# Exploring substitutions in a minibinder against a Haliotis cofilin-like protein

Target, a cofilin-like protein from Haliotis (possibly one domain of it): MASGITLDEEALDFIAKDTKGHVYKYVIFKINDKKTKICLDQIRLISDLGADCKTVEADKEEFKRLGEIVPKDNMRYIMYTYVDQTNNYQRSLIRWLGPDAKVNIRMVYASSENVIRNRLGGKLTKLMLEDEFQYPQDIFQAEDPQKKLSN

Starting minibinder, 94 residues: DIERIRELKRLVERFKKEAEKARDDRRLRRKLKDSARRAIRKYPEFFTDARVNFLDELLRFFAESKDSDEAIDALESALDMIDGLLDEAEEALQ

A model of the two together, with the target as the first chain:
């Protein structure tokens, strides 16, 4: 089901920049209060990380930091650049579901995900995290994350 | 048309008030859902087909939910969306 909610211009710009190279460690999107737009919430640049950031260990630390800012009473869409088992950057789209997110919020986000997903194109690891923002070891370190997600 | 925007905004405010009266009465919630659906269809210039379909989904949840708090939350999301679309329409006239 499509909600009719659209990306605002700022959010579209960030998506376009990330598809040309790994610029952002993460981009957090939210649906505005009026439920008409998907808007930018927060970003983090890969260039702002340390010189040794392209390791699984550094990735886990950044993932933990991201988990400290996601809301418990709401949802988010998160473009996250993770480091795979071969120390290569991979793109993911995380749907975060906070433990106190109410049903109406869940309905709105579930119906709007395709708007972002259709803009990202290409190889994209898609996953949902709920209740706790736990590092998804089995997905991010899989040789074929698409195979893991389909099972 | 600014007059039709103002008309629908007034209906939205009335629906908010009626929702509180209908909170614990599923028959009244179904009646209010039908009234809201008729309002959406009376002002089609403000809604795409996707918006109408999703508003219908929220309104059905409002009418049918056994949890009155969740029902009211769903209606509030629907009314927020209508209000936001009307704000966008009003902005476009300026």
């Amino acid at each position: 089901m499509a909600s009719g909610i659209t990306l605002d211009e700022e959010a579209l710009d960030f998506i376009a920049k990330d598809t040309k190279g790994h610029v952002y460690k993460y981009v957090i999107f939210k649906i505005n209060d009026k439920k008409t737009k998907i808007c930018l919430d927060q970003i983090r640049l890969i260039s702002d990380l340390g010189a040794d950031c392209k390791t699984v260990e550094a990735d886990k630390e950044e993932f933990k930091r991201l988990g400290e800012i996601v809301p418990k009473d709401n949802m988010r869409y998160i473009m996250y650049t993770y480091v795979d088992q071969t120390n290569n950057y991979q793109r993911s789209l995380i749907r975060w579901l906070g433990p106190d997110a109410k049903v109406n919020i869940r309905m709105v986000y579930a119906s709007s995900e395709n708007v972002i997903r259709n803009r990202l194109g290409g190889k994209l690891t898609k996953l949902m995290l709920e209740d706790e923002f736990q590092y998804p070891q089995d997905i991010f370190q899989a040789e074929d994350p698409q195979k893991k997600l389909s099972n | 048309d600014i007059e039709r925007i103002r008309e629908l905004k007034r209906l939205v405010e009335r629906f908010k008030k009626e929702a509180e009266k209908a909170r614990d009465d599923r028959r009244l919630r179904r009646k209010l859902k039908d009234s809201a659906r008729r309002a959406i269809r009376k002002y089609p210039e403000f809604f795409t087909d996707a918006r109408v379909n999703f508003l219908d989904e929220l309104l059905r949840f409002f009418a049918e939910s056994k949890d009155s708090d969740e029902a009211i939350d769903a209606l509030e999301s629907a009314l927020d969306m209508i209000d936001g679309l009307l704000d966008e329409a009003e902005e476009a006239l300026q």

The site combined a helical stretch of the target, including Val103, Asn104, Met107, Val108 and Ser111, with loops at Met1 to Ile5 and Asp33 to Thr36. From binder helix 3, Phe54, Glu57, Leu58 and Phe61 gathered around target Met107, while Arg51 hydrogen-bonded to the backbone of both loops. Binder helix 4 ran from target Val103 and Asn104 to Lys34, Lys35 and Thr36.

All structures and changes in binding were computed, and none was confirmed by measurement. Each design was made from, and compared with, the best one so far, called the baseline.

## 1. E70R

Taken alone, E70R was predicted to bind less tightly than the baseline. Binder Glu70, in helix 4, rested against target Val103. Arginine kept that contact but placed a positive charge near target Arg106, so repulsion was a likely cause. Glu70 stayed.

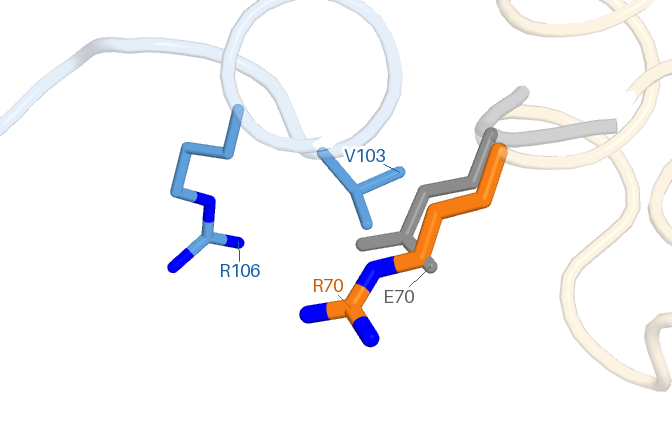
E70R beside target Val103 and Arg106, with the old side chain gray, the new one orange and target residues blue. The close-ups each come from a single predicted structure, whose polar contacts are dashed; only those that persist from model to model count as bonds in the text.

## 2. E57D

Once E57D was made, the modelled interaction was about as strong as before. Binder Glu57, in helix 3, lay against target Met107, whereas the shorter aspartate only grazed Met1 and Met107. That packing apparently contributed little, and the baseline was unchanged.

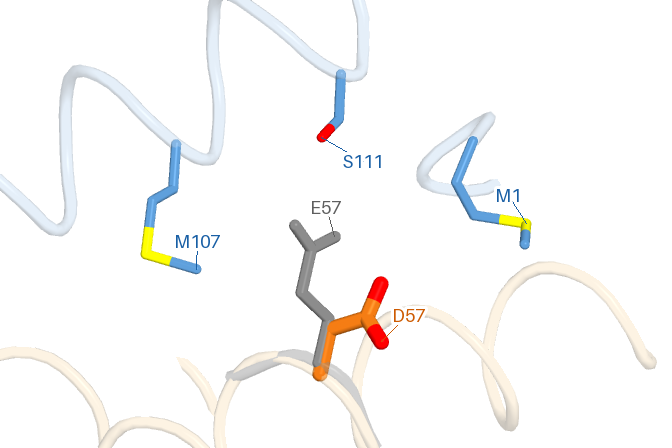
E57D with target Met1, Met107 and Ser111.

## 3. S77R

Versus the baseline, S77R was predicted to be a far weaker binder. Binder Ser77, in helix 4, had hydrogen-bonded to target Asn104. The variant could not be placed reliably on the target, leaving its contacts unknown. Arginine may have been too long for a space that suited serine, and it was discarded.

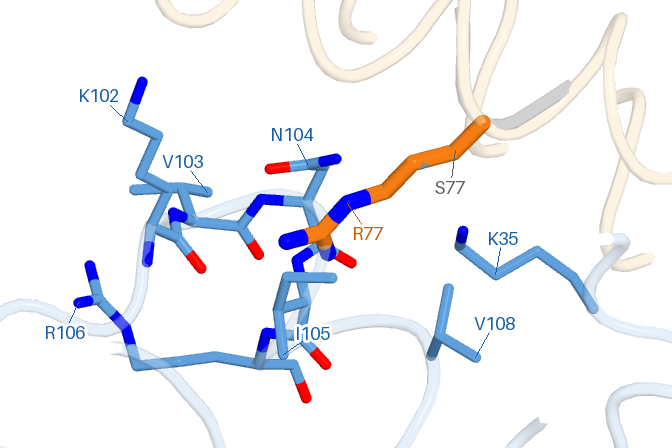
S77R laid onto the earlier design's pose, with target residues including Lys35, Asn104 and Val108.

## 4. F54Y

The computed affinity of F54Y was far lower than the baseline's. Binder Phe54, in helix 3, nestled among target Ser3, Met107, Val108 and Ser111. Tyrosine added a hydrogen bond to the Val108 backbone but lost Met107. Among other shifts, binder Phe61 also left Met107, and binder Ser77 lost its hydrogen bond to target Asn104. Accommodating the hydroxyl probably disturbed the surrounding fit, so Phe54 stayed.

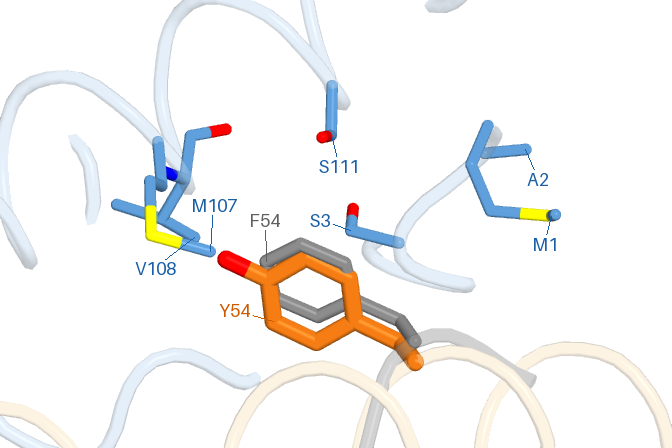
F54Y among target residues including Ser3, Met107, Val108 and Ser111.

## 5. A50P

When A50P was applied, binding was expected to weaken. At this helix 3 position, both alanine and proline only brushed target Ala2, Ser3 and Gly4. Binder Arg51 lost its hydrogen bond to the target Lys35 backbone, while binder Glu57 gained contact with target Met1. Proline's rigid ring may have strained the local backbone, and it was not kept.

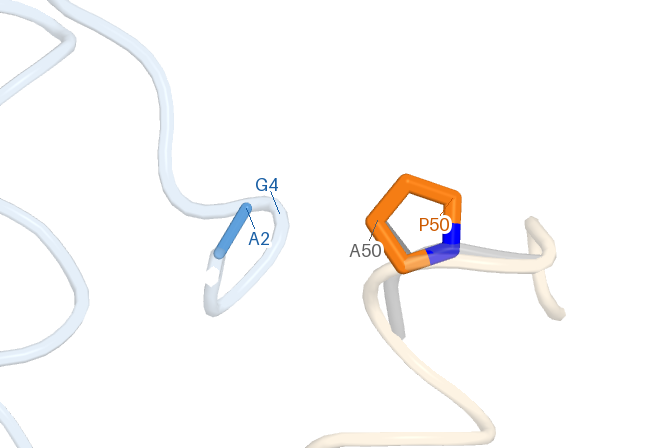
A50P near target Ala2 and Gly4.

## 6. A50D

With A50D, the binder was predicted to bind more readily. Aspartate packed against target Ala2, which alanine had hardly reached, and this closer fit to the target's N-terminus may explain the gain. Binder Arg51 lost its hydrogen bonds to the backbone of target Lys35 and Thr36, suggesting that the lost Lys35 bond alone did not explain the proline result. A50D became the baseline.

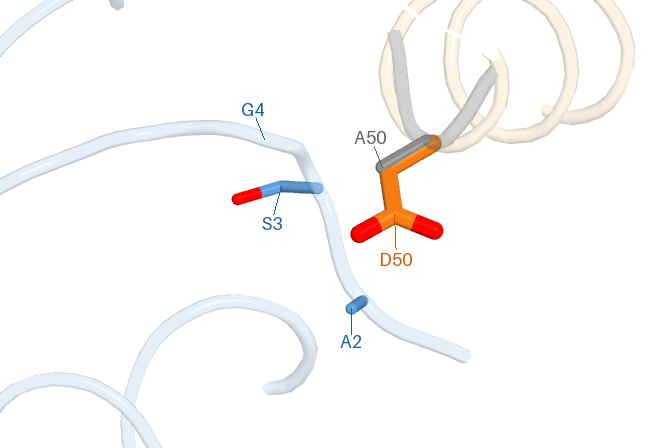
A50D near target Ala2, Ser3 and Gly4.

## 7. F61H

Added to the new baseline, F61H was predicted to bind less tightly. Like Phe61, histidine reached from binder helix 3 to target Val103 and Met107. Binder Arg51 regained its two lost hydrogen bonds, while binder Asp80 stopped packing against target Lys34. The smaller, more polar ring was probably a poorer partner for two hydrophobic side chains, and it was dropped.

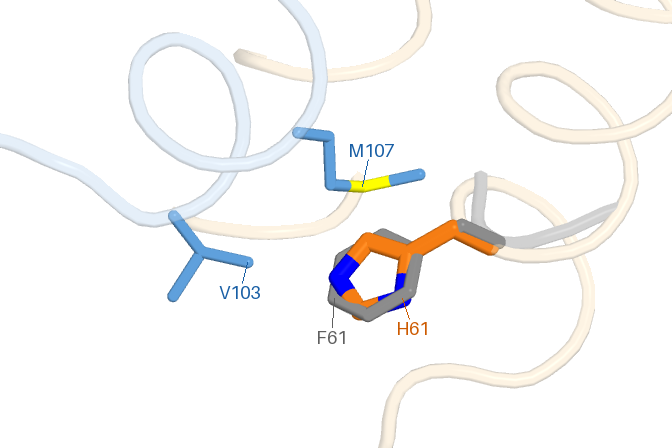
F61H with target Val103 and Met107.

## 8. E70R

Once E70R was made on the A50D background, the modelled interaction was severely undermined. Binder Arg70 again touched target Val103 and approached the like-charged Arg106. A new salt bridge between binder Asp73 and target Lys102 apparently could not compensate. Glu70 was retained.

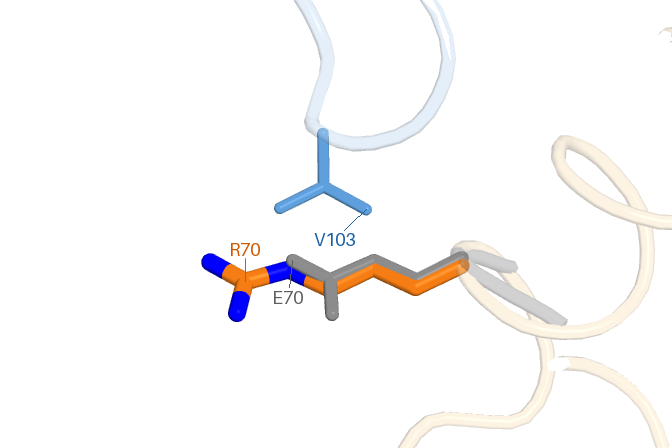
E70R beside target Val103.

## 9. D83Y

Against the baseline, D83Y was computed to be the weaker binder. Binder Asp83, in helix 4, formed a salt bridge with target Lys34, while tyrosine found no lasting partner. Binder Asp80 and Met81 also lost contacts with Lys34, although binder Asp87 picked up a salt bridge to it. The acid at position 83 probably helped hold this lysine-rich loop, and it stayed.

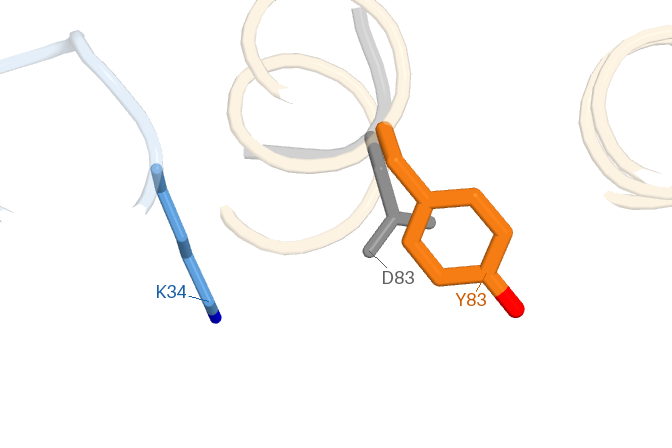
D83Y near target Lys34.

## 10. N53Y

The predicted affinity of N53Y was lower than the baseline's. Binder Asn53, in helix 3, leaned on target Met1, but tyrosine made no persistent contact. The bulky ring may have been unable to settle against the end of the target chain, and it was set aside.

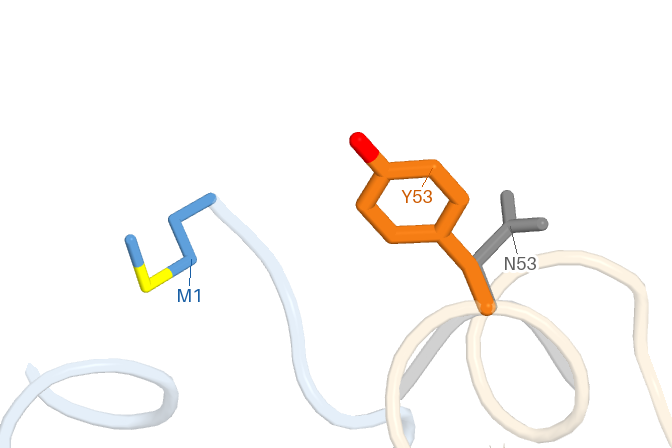
N53Y near target Met1.

## 11. A74V

When A74V was applied, binding was expected to strengthen. Binder Ala74, in helix 4, scarcely reached target Asn104, whereas valine packed against it. Binder Arg51 also recovered its hydrogen bond to the target Thr36 backbone. Valine's two additional carbons plausibly filled a small gap. A50D+A74V became the baseline.

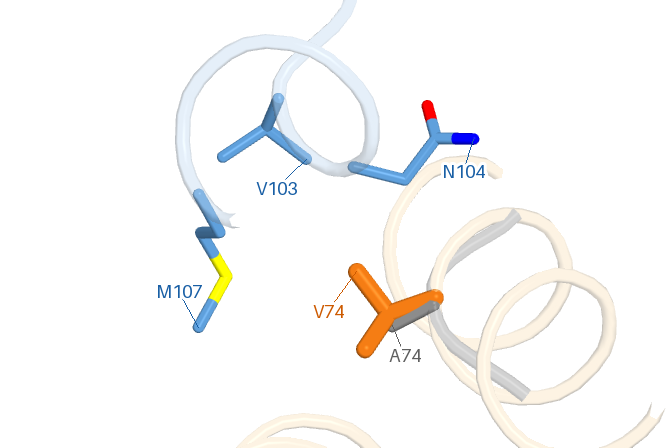
A74V with target Val103, Asn104 and Met107.

## 12. L58H

With L58H, the binder was predicted to bind less readily. Leucine and histidine both packed from helix 3 against target Met107, and binder Val74 gained contact with that methionine too. Contacts alone did not explain the decline, but burying a polar ring against methionine may have been costly. Leu58 stayed.

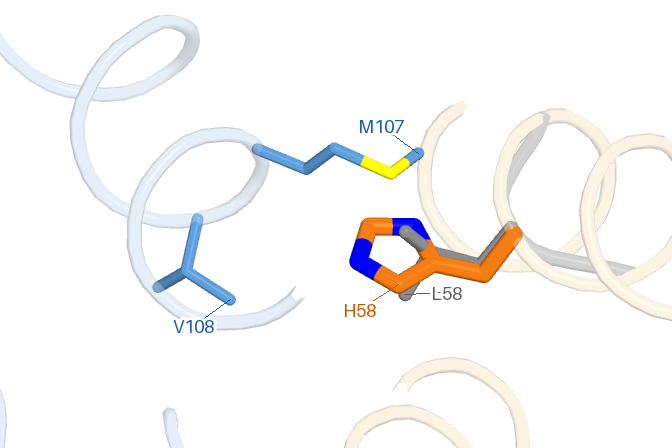
L58H with target Met107 and Val108.

## 13. E70D

As a single change to the baseline, E70D was predicted to bind about as tightly. Aspartate preserved both the negative charge and the contact with target Val103, so the shorter reach seemed unimportant. The substitution was not carried forward.

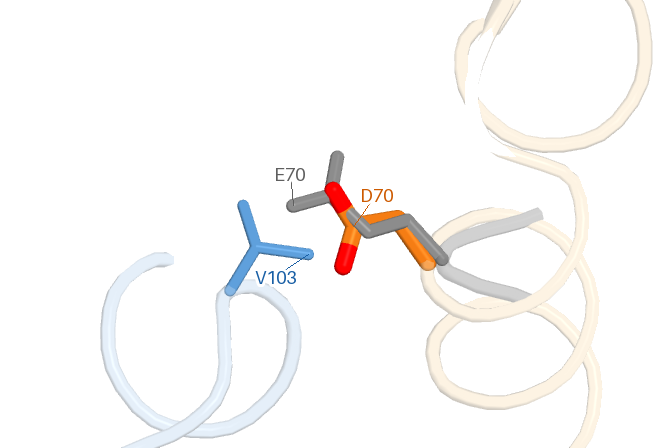
E70D beside target Val103.

## 14. F54H

Once F54H was made, the modelled interaction was greatly weakened. Histidine retained the contacts with target Ser3, Val108 and Ser111 and added a hydrogen bond to the Ser3 backbone. As with tyrosine, a new hydrogen bond accompanied a large loss, suggesting that this pocket preferred a wholly nonpolar ring. Phe54 was retained.

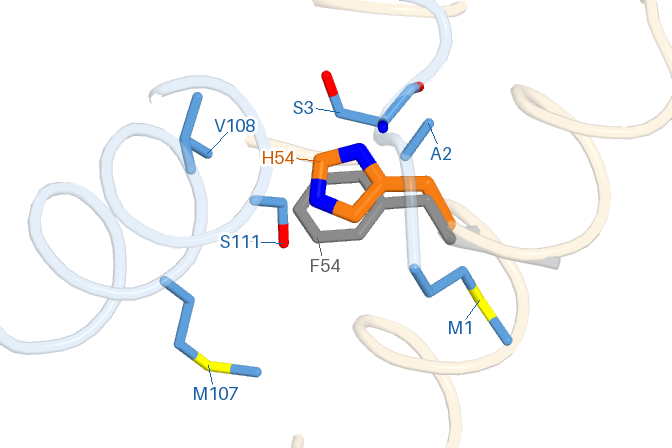
F54H among target residues including Ser3, Val108 and Ser111.

## 15. L75V

Versus the baseline, L75V was predicted to be about an equally good binder. Neither leucine nor valine at this helix 4 position engaged the target consistently, which probably explained the indifference. The baseline stood.

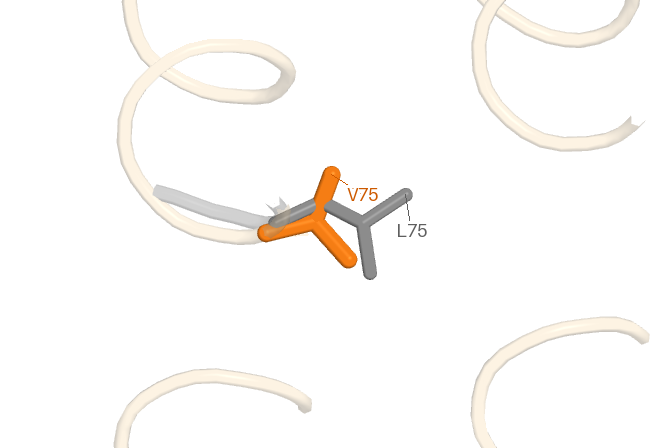
L75V, with no target residue close enough to be drawn.

## 16. D87S

The computed affinity of D87S was about the same as the baseline's. Binder Asp87, in helix 4, only skimmed target Lys34, and serine had no stable contact. Unlike binder Asp83, this acid seemed dispensable, though serine was not adopted.

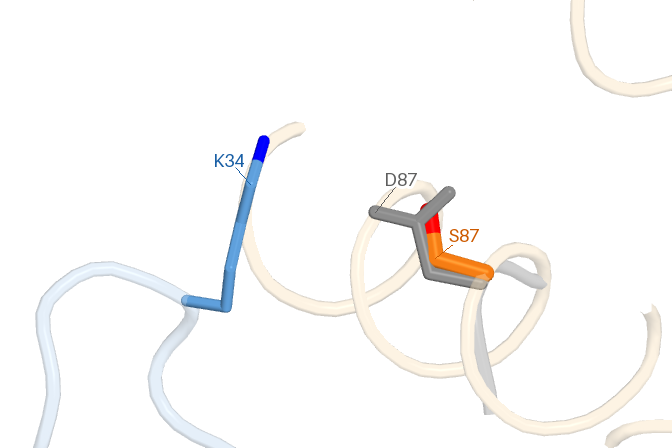
D87S near target Lys34.

## 17. E70A

When E70A was applied, binding was expected to remain roughly unchanged. Alanine gave up both the negative charge and the contact with target Val103. The earlier arginine penalty therefore probably came from introducing a long, positive side chain more than from removing glutamate. The baseline kept Glu70.

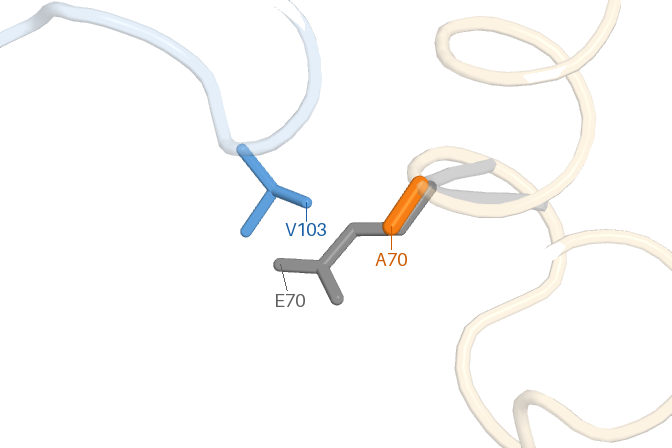
E70A beside target Val103.

## 18. E57D

With E57D on the A50D+A74V background, the binder was predicted to bind much as before. Binder Glu57 now lay against target Met1 and Met107, and aspartate held neither. These contacts again appeared to matter little, and the baseline was unchanged.

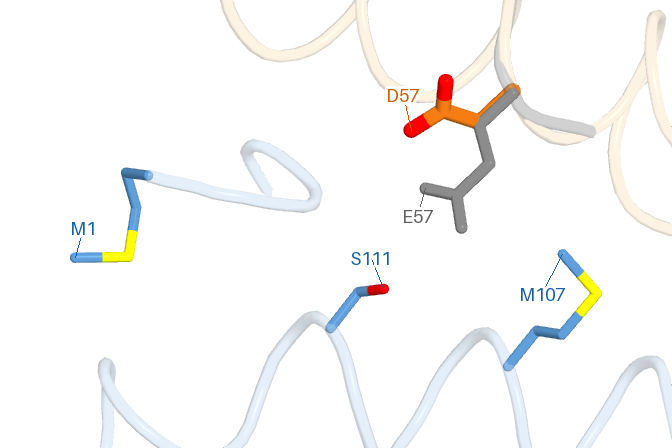
E57D with target Met1, Met107 and Ser111.

## The final design

The best design was A50D+A74V, which was predicted to bind better than the start and had a confidently modelled interface.

Final sequence: DIERIRELKRLVERFKKEAEKARDDRRLRRKLKDSARRAIRKYPEFFTDDRVNFLDELLRFFAESKDSDEAIDVLESALDMIDGLLDEAEEALQ

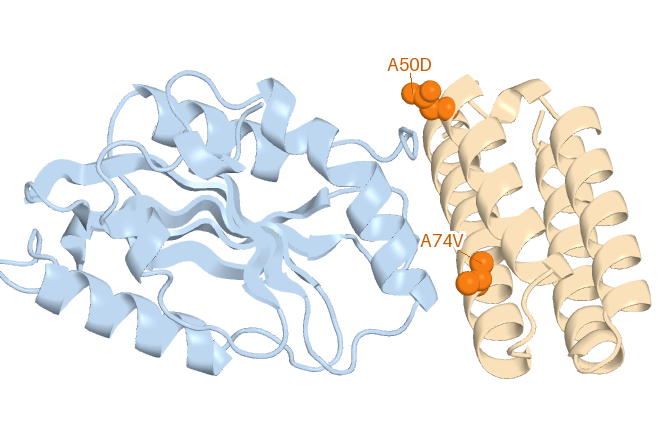
The final complex, with the target pale blue, the binder pale orange and the A50D+A74V side chains as orange spheres.

## What this target wants from a binder

The predictions favored a nonpolar face on binder helix 3: Phe54 against target Ser3, Val108 and Ser111, Leu58 against Met107, and Phe61 against Val103 and Met107. Beside target Asn104, they favored compact side chains, with binder Ser77 supplying a hydrogen bond and Val74 adding packing. Aspartate suited binder position 50, near the target's N-terminus. Binder Asn53 and Asp83 each fared better than tyrosine, although neither was among the final model's main contacts. Binder Arg51, Met81, Leu85 and Glu88 engaged the target's loops but were never varied.

The substitutions to avoid were polar rings in the hydrophobic patch, above all at binder position 54 and even when they added a hydrogen bond, along with arginine at 70 or 77 and proline at 50. The predictions tolerated the smaller side chains tried at binder positions 57, 70, 75 and 87, but showed no gain from them.